User: The target is a DUF3006 family protein from Bacillaceae.

Target sequence: MKGFLDRIENDRHAVIIVEEINQQFVIAKNHLPSGSQIHDWFELSEKDGDIINISLDRKTTEIQKNKTENLINRVRTKNKGSKFKKRG

Starting nanobody, numbered sequentially: QVQLVESGGGLVQAGGSLRLSCAASGILFEFFSMAWYRQDPGKQRALVARIKRNGRTDYDDSVKGRFTISRDNAKNTVHLQMNSLKPEDTAVYYCNADLGGLGENYWGQGTQVTVSS

Modelled complex:
Amino acid sequence: MKGFLDRIENDRHAVIIVEEINQQFVIAKNHLPSGSQIHDWFELSEKDGDIINISLDRKTTEIQKNKTENLINRVRTKNKGSKFKKRG
Amino acid sequence: QVQLVESGGGLVQAGGSLRLSCAASGILFEFFSMAWYRQDPGKQRALVARIKRNGRTDYDDSVKGRFTISRDNAKNTVHLQMNSLKPEDTAVYYCNADLGGLGENYWGQGTQVTVSS
């Protein structure tokens, strides 16, 4: 199953969100693959409610990153000659 | 810093009751399996009761029907209600917090339970 790194709590615990089952999981930060960053995507194996394997899913990470970056870049390029404001 | 602090141990006569408590800090408590272990002199720690994050419980056969484990995720506490105590229940009791899988586990300092005949 696929999930992404949402946050690190207490500098010890990585919170991973698996949207397809609408659940959160926690692992020790030390067990994150080398080079993991917030919002990276992972391939996960689960047993009895515990994550037992994790690996970076670089393809899914790049797809998610590229979709967001492409949208932002398209908006910024179209608005170079005019002002576009995004307020939350 | 992770801390597990046990309380509620002491001396009680056989047939009596005690309620052990364990207060946790520095962990995402709701994601941990919480457990009580006991240790007899010269032996390794043995599981007494466990409560998983989903509320499922497991008990050692020797305590079923007498002990009840419970958790309060709002207060970050786990409890062990110990009824119909026997001299054989005399041990040091430890709180344990375990993530399982690619997680970590933590131990309290222990609380002595002594049951006199």

All structures and binding effects here are predicted from modelled interfaces, not measured.

The first round is G26A+L28H+F31I in the binder's CDR1. G26's backbone hydrogen-bonds to target N10, L28 rests on target E9 and V26, and F31 on target Q24 and V26. Does this reduce binding?

Advisor: Yes, it greatly reduces predicted binding, so the starting design remains the current lead. No reliable bound arrangement emerges. Disturbed hydrophobic cover over target V26 is a possible cause.

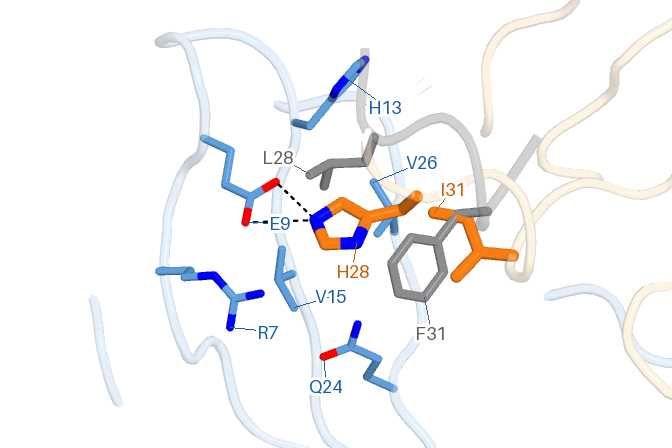
L28H and F31I near target E9, Q24 and V26, with old side chains gray, new ones orange and target residues blue. Only one of the repeated predictions is pictured each time, with dashes for its possible hydrogen bonds; the discussion ignores those that don't recur across predictions.

User: L28T+F31G+F32Y changes two of those positions plus binder F32, which lies against target H13. Say whether it raises binding.

Advisor: It doesn't; predicted binding falls steeply, and the lead stays. The complex is too uncertain to read, but shrinking L28 and F31 probably strips nonpolar contact from the target's strands.

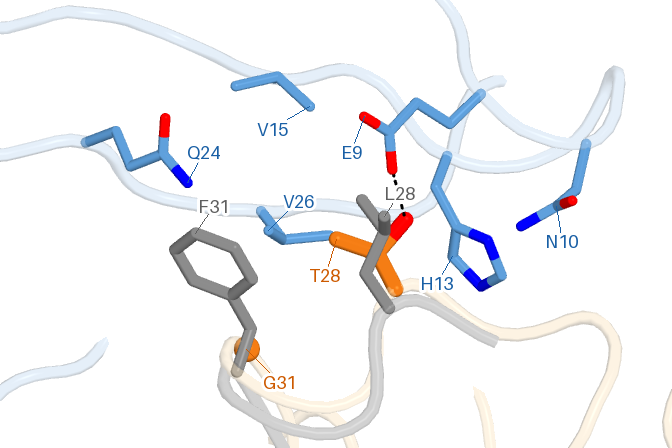
L28T and F31G beside target E9, Q24 and V26.

User: In S33A+D98N+E104D, binder S33 in CDR1 and D98 in CDR3 have no stable target contact, while CDR3's E104 leans on target A28. Briefly, what is the expected effect?

Advisor: It is expected to enhance binding, and this becomes the current lead. Binder D104 hydrogen-bonds to target H13, and binder Y106 gains packing against that histidine. A33 and N98 make no lasting contact. The shorter acid may position its carboxylate better, though no substitution is tested alone.

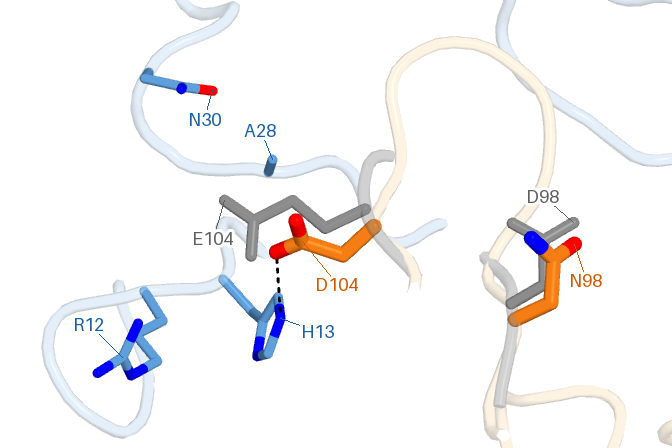
E104D and D98N with target R12, H13 and A28.

User: Next is F31R+L102Y+G103H. Binder F31 covers target Q24 and V26. CDR3's L102 nestles among target I27, H31 and I51 through I54, with backbone hydrogen bonds to target A28 and I51. Binder G103 grazes target A28 and H31. Could this cost some grip?

Advisor: Yes, the predicted grip loosens drastically, and the variant is dropped. It has no dependable placement. Two added rings may crowd the leucine's site, and arginine may suit target V26 poorly.

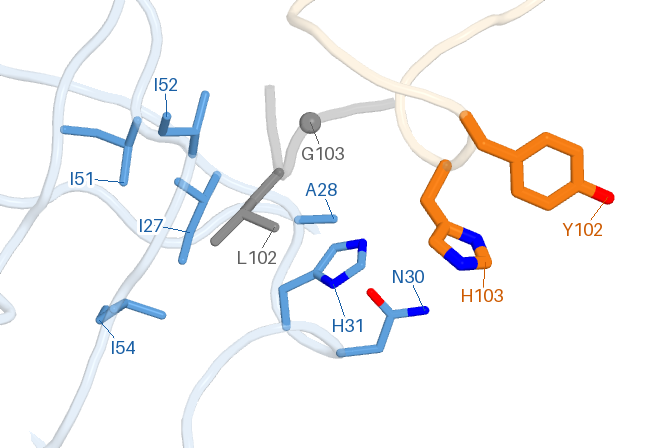
L102Y and G103H, overlaid on the earlier pose, near target I27, A28, H31 and I51.

User: G26Y+R53H+L102S alters the glycine bonded to target N10, CDR2's R53, which skims target Q24, and that nestled leucine. Is binding stronger or weaker?

Advisor: Much weaker, as modelled, so the lead holds. The binder shifts: Y26 meets target N10 and hydrogen-bonds to target H13, H53 meets target G49, and S102 only brushes target A28 and H31. Binder V2 and I27 lose target R12 and H13, respectively. Gains such as a salt bridge from binder R56 to target D48 apparently cannot replace the leucine's hydrophobic packing and backbone bonds.

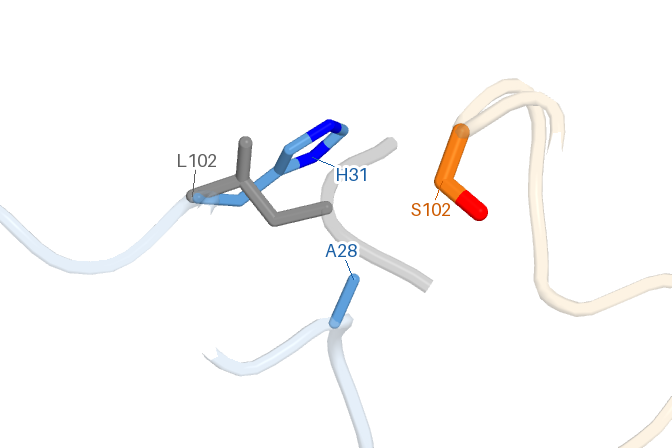
L102S by target A28 and H31, with the old binder overlaid on the new pose.

User: F31K+L99V+G101R replaces the ring over target Q24 and V26, CDR3's L99 against target V26 and I27, and binder G101, which grazes target D50, I51 and I52. Does it weaken binding?

Advisor: Yes, severely in the prediction, and it is set aside. No trustworthy contacts emerge. Valine may fall short of leucine's reach, while the new charges may sit badly on nonpolar surfaces.

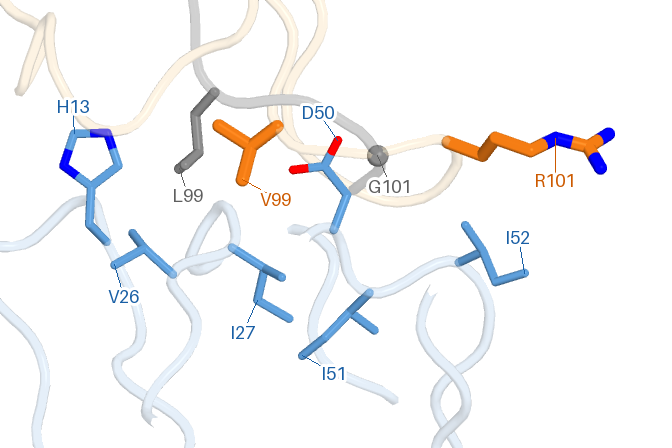
G101R and L99V near target V26, I27 and D50 through I52.

User: G26T+L102M changes the binder's link to target N10 and its leucine amid target I27, H31 and I51 through I54. Does it reduce binding?

Advisor: Yes, computed binding drops sharply, leaving the lead unchanged. M102 keeps those neighbours but loses the backbone bond to target I51. T26 lets go of target N10, binder V2 loses target R12, and binder I27 and F32 lose target H13. New salt bridges to target D48 seem insufficient to offset poorer seating of both loops.

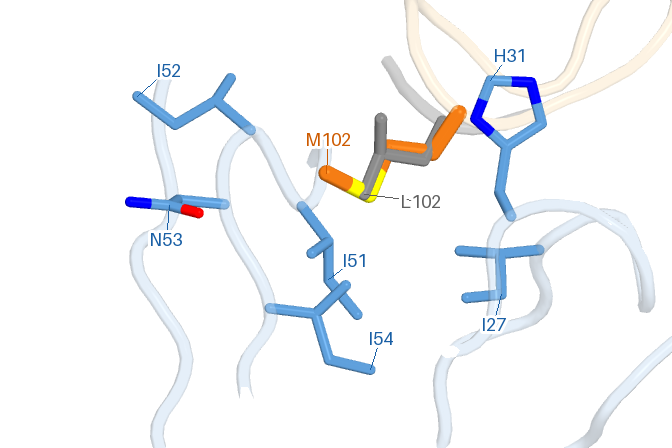
L102M among target I27, H31 and I51 through I54.

User: In L28T+G100N, binder L28 contacts target E9 and V26, and CDR3's G100 lightly meets target D50 and I51. Say whether this raises binding.

Advisor: It doesn't; predicted binding is far lower, so the lead stays. The variant finds no convincing fit. Both designs containing L28T fare badly, hinting that threonine is too small or polar there, but both carry other substitutions.

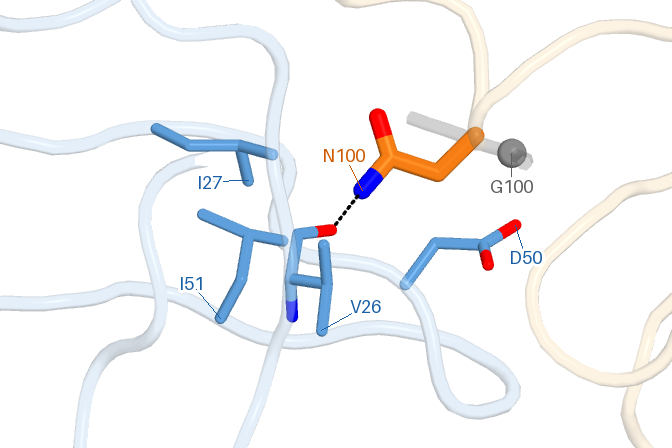
G100N beside target D50 and I51.

User: I27L+L102F changes CDR1's I27, which rests on target H13, and the leucine enclosed by target I27, H31 and I51 through I54. What effect is expected?

Advisor: It is expected to diminish binding greatly, and is not kept. The binding geometry is unresolved. Both substitutions preserve hydrophobicity, so shape probably matters, perhaps because a rigid ring fits the leucine's site poorly.

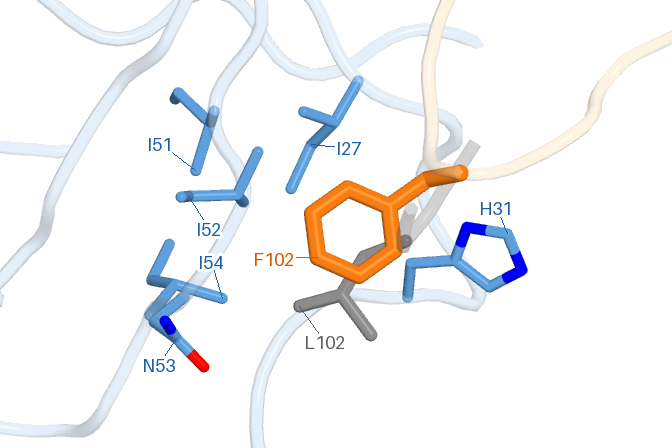
L102F with target I27, H31 and I51 through I54.

User: G26S+G100V replaces two binder glycines, one bonded to target N10 and one skimming target D50 and I51. Could it cost some grip?

Advisor: Yes, the modelled grip loosens a great deal, and the lead stands. V100 settles against target D50, but S26 loses target N10. As in the G26T variant, binder V2, I27 and F32 lose their contacts while binder L28 picks up target H13. That repetition suggests glycine allows a backbone shape that seats CDR1.

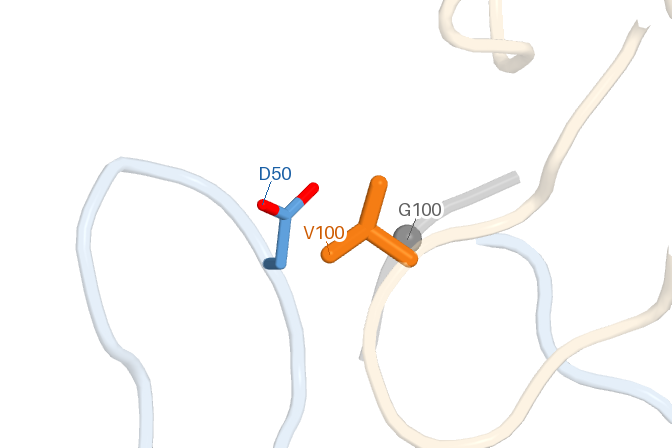
G100V next to target D50.

User: G100K+N105S changes the same glycine near target D50 and I51, plus CDR3's N105, which has no stable contact. Stronger or weaker?

Advisor: Stronger, by prediction, and both substitutions join the current lead. K100 lies against target D50, S105 makes no lasting contact, and binder D104 adds packing with target A28. A positive lysine plausibly suits the acidic D50, although no salt bridge appears and N105S may contribute.

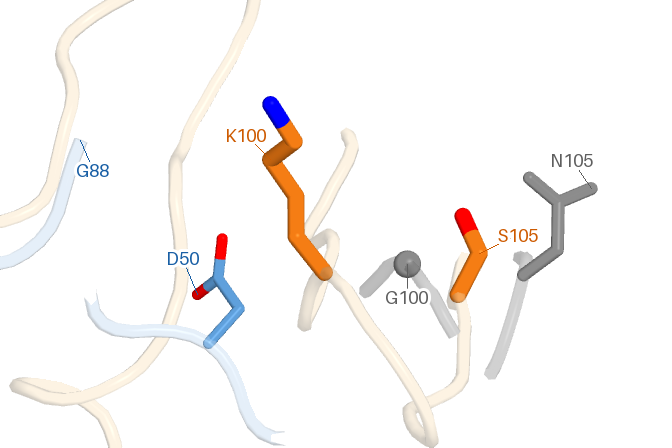
G100K and N105S with target D50 and G88.

User: In F31R+Y106I, binder F31 covers target Q24 and V26, while CDR3's Y106 now only brushes target R12 and H13. Does this weaken binding?

Advisor: Yes, it is predicted to weaken it greatly, so the lead is retained. No clear complex forms in the model. Trading an aromatic face for a charge may again hurt, though losing the tyrosine could also matter.

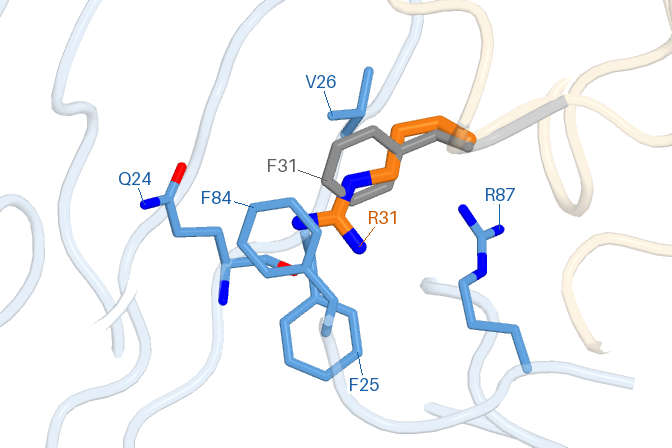
F31R, overlaid on the earlier pose, near target Q24, F25 and V26.

User: Consider R53K+L99V+G103H. Binder R53 now lacks a stable contact, L99 presses on target V26 and I27, and G103 grazes target A28 and H31. Does it reduce binding?

Advisor: Yes, computed binding falls heavily, and the variant is discarded. Its placement is uncertain. L99V and G103H each appear in earlier losses, consistent with lost reach, crowding or both.

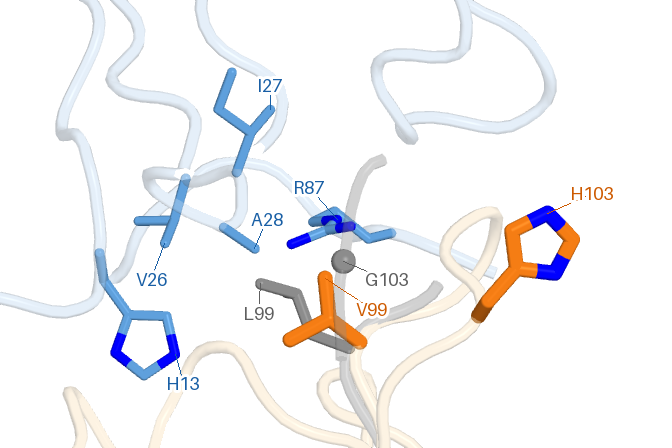
L99V and G103H, overlaid on the earlier pose, by target V26, I27 and A28.

User: E30M+G101L changes CDR1's E30, which has no steady partner on the target, and the glycine skirting target D50 through I52. Say whether it raises binding.

Advisor: It doesn't; predicted binding is much lower, and the lead holds. There are no reliable contacts to inspect, but a side chain at binder position 101 might obstruct the loop's approach to the target strand.

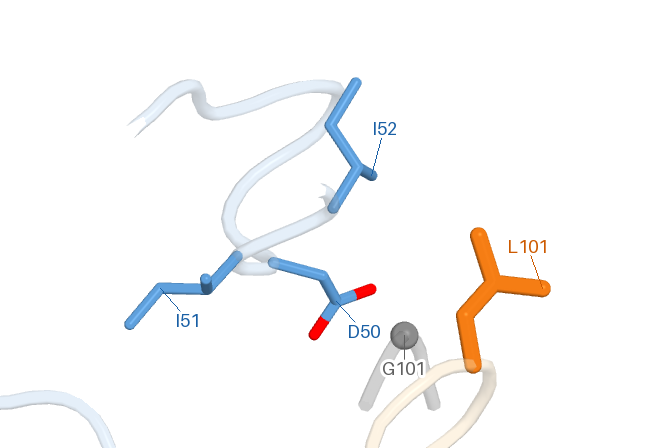
G101L beside target D50, I51 and I52.

User: K52Q+G101L pairs that substitution near target D50 through I52 with one at CDR2's K52, which has no stable contact. In short, what is expected?

Advisor: Greatly diminished binding is expected, so the lead stays. Again the binder has no settled position. Two losses with different companions cast suspicion on G101L, without isolating it.

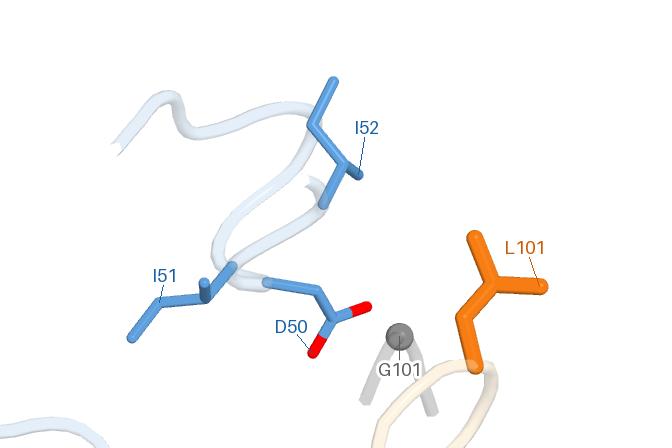
G101L with target D50, I51 and I52.

User: F31L+N54H replaces the ring on target Q24 and V26 and CDR2's N54, which lacks a lasting contact. Could it cost some grip?

Advisor: Yes, the predicted grip loosens sharply, and it is not carried forward. With no credible bound structure, contacts cannot explain this. Binder position 31 may need phenylalanine's broad, flat face, though N54H could share the blame.

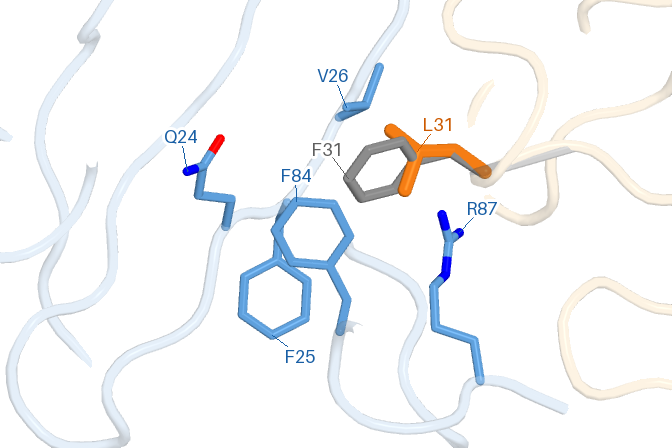
F31L, overlaid on the earlier pose, beside target Q24, F25 and V26.

User: Which design is best overall, and what does this target want from a binder?

Advisor: The best carries S33A+D98N+G100K+E104D+N105S. It is predicted to bind far better than the start, with a confidently modelled interface.

Final sequence: QVQLVESGGGLVQAGGSLRLSCAASGILFEFFAMAWYRQDPGKQRALVARIKRNGRTDYDDSVKGRFTISRDNAKNTVHLQMNSLKPEDTAVYYCNANLKGLGDSYWGQGTQVTVSS

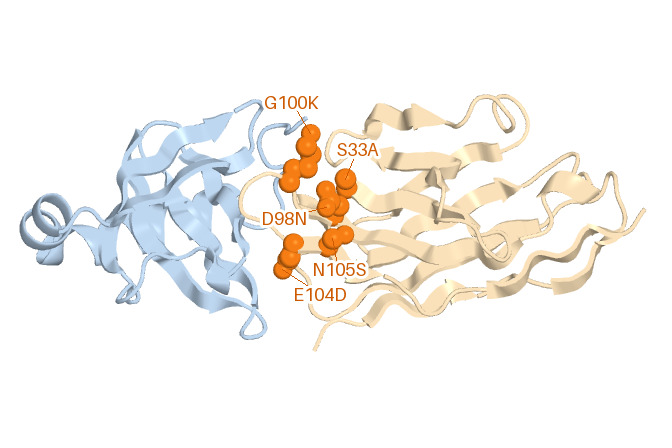
The final complex, with the target pale blue, the binder pale orange and side chains differing from the start as orange spheres.

The predictions favor a CDR3 anchored by L102 among target I27, H31 and I51 through I54, its backbone bonded to target A28 and I51. They also favor hydrophobic cover over target V26 from binder L28, F31 and L99, and around target H13 from binder I27 and F32. At the edge, binder G26 bonds to target N10 and framework V2 rests on target R12.

Gains accompany polar substitutions flanking the anchor: lysine at binder position 100 beside target D50, and aspartate at 104 hydrogen-bonded to target H13.

Because substitutions always come in groups, each preference is an inference. Still, the predictions favor keeping binder glycines 26, 101 and 103, and avoiding smaller or polar residues at 28 and 99, loss of the ring at 31, and aromatic, small polar or methionine replacements for L102.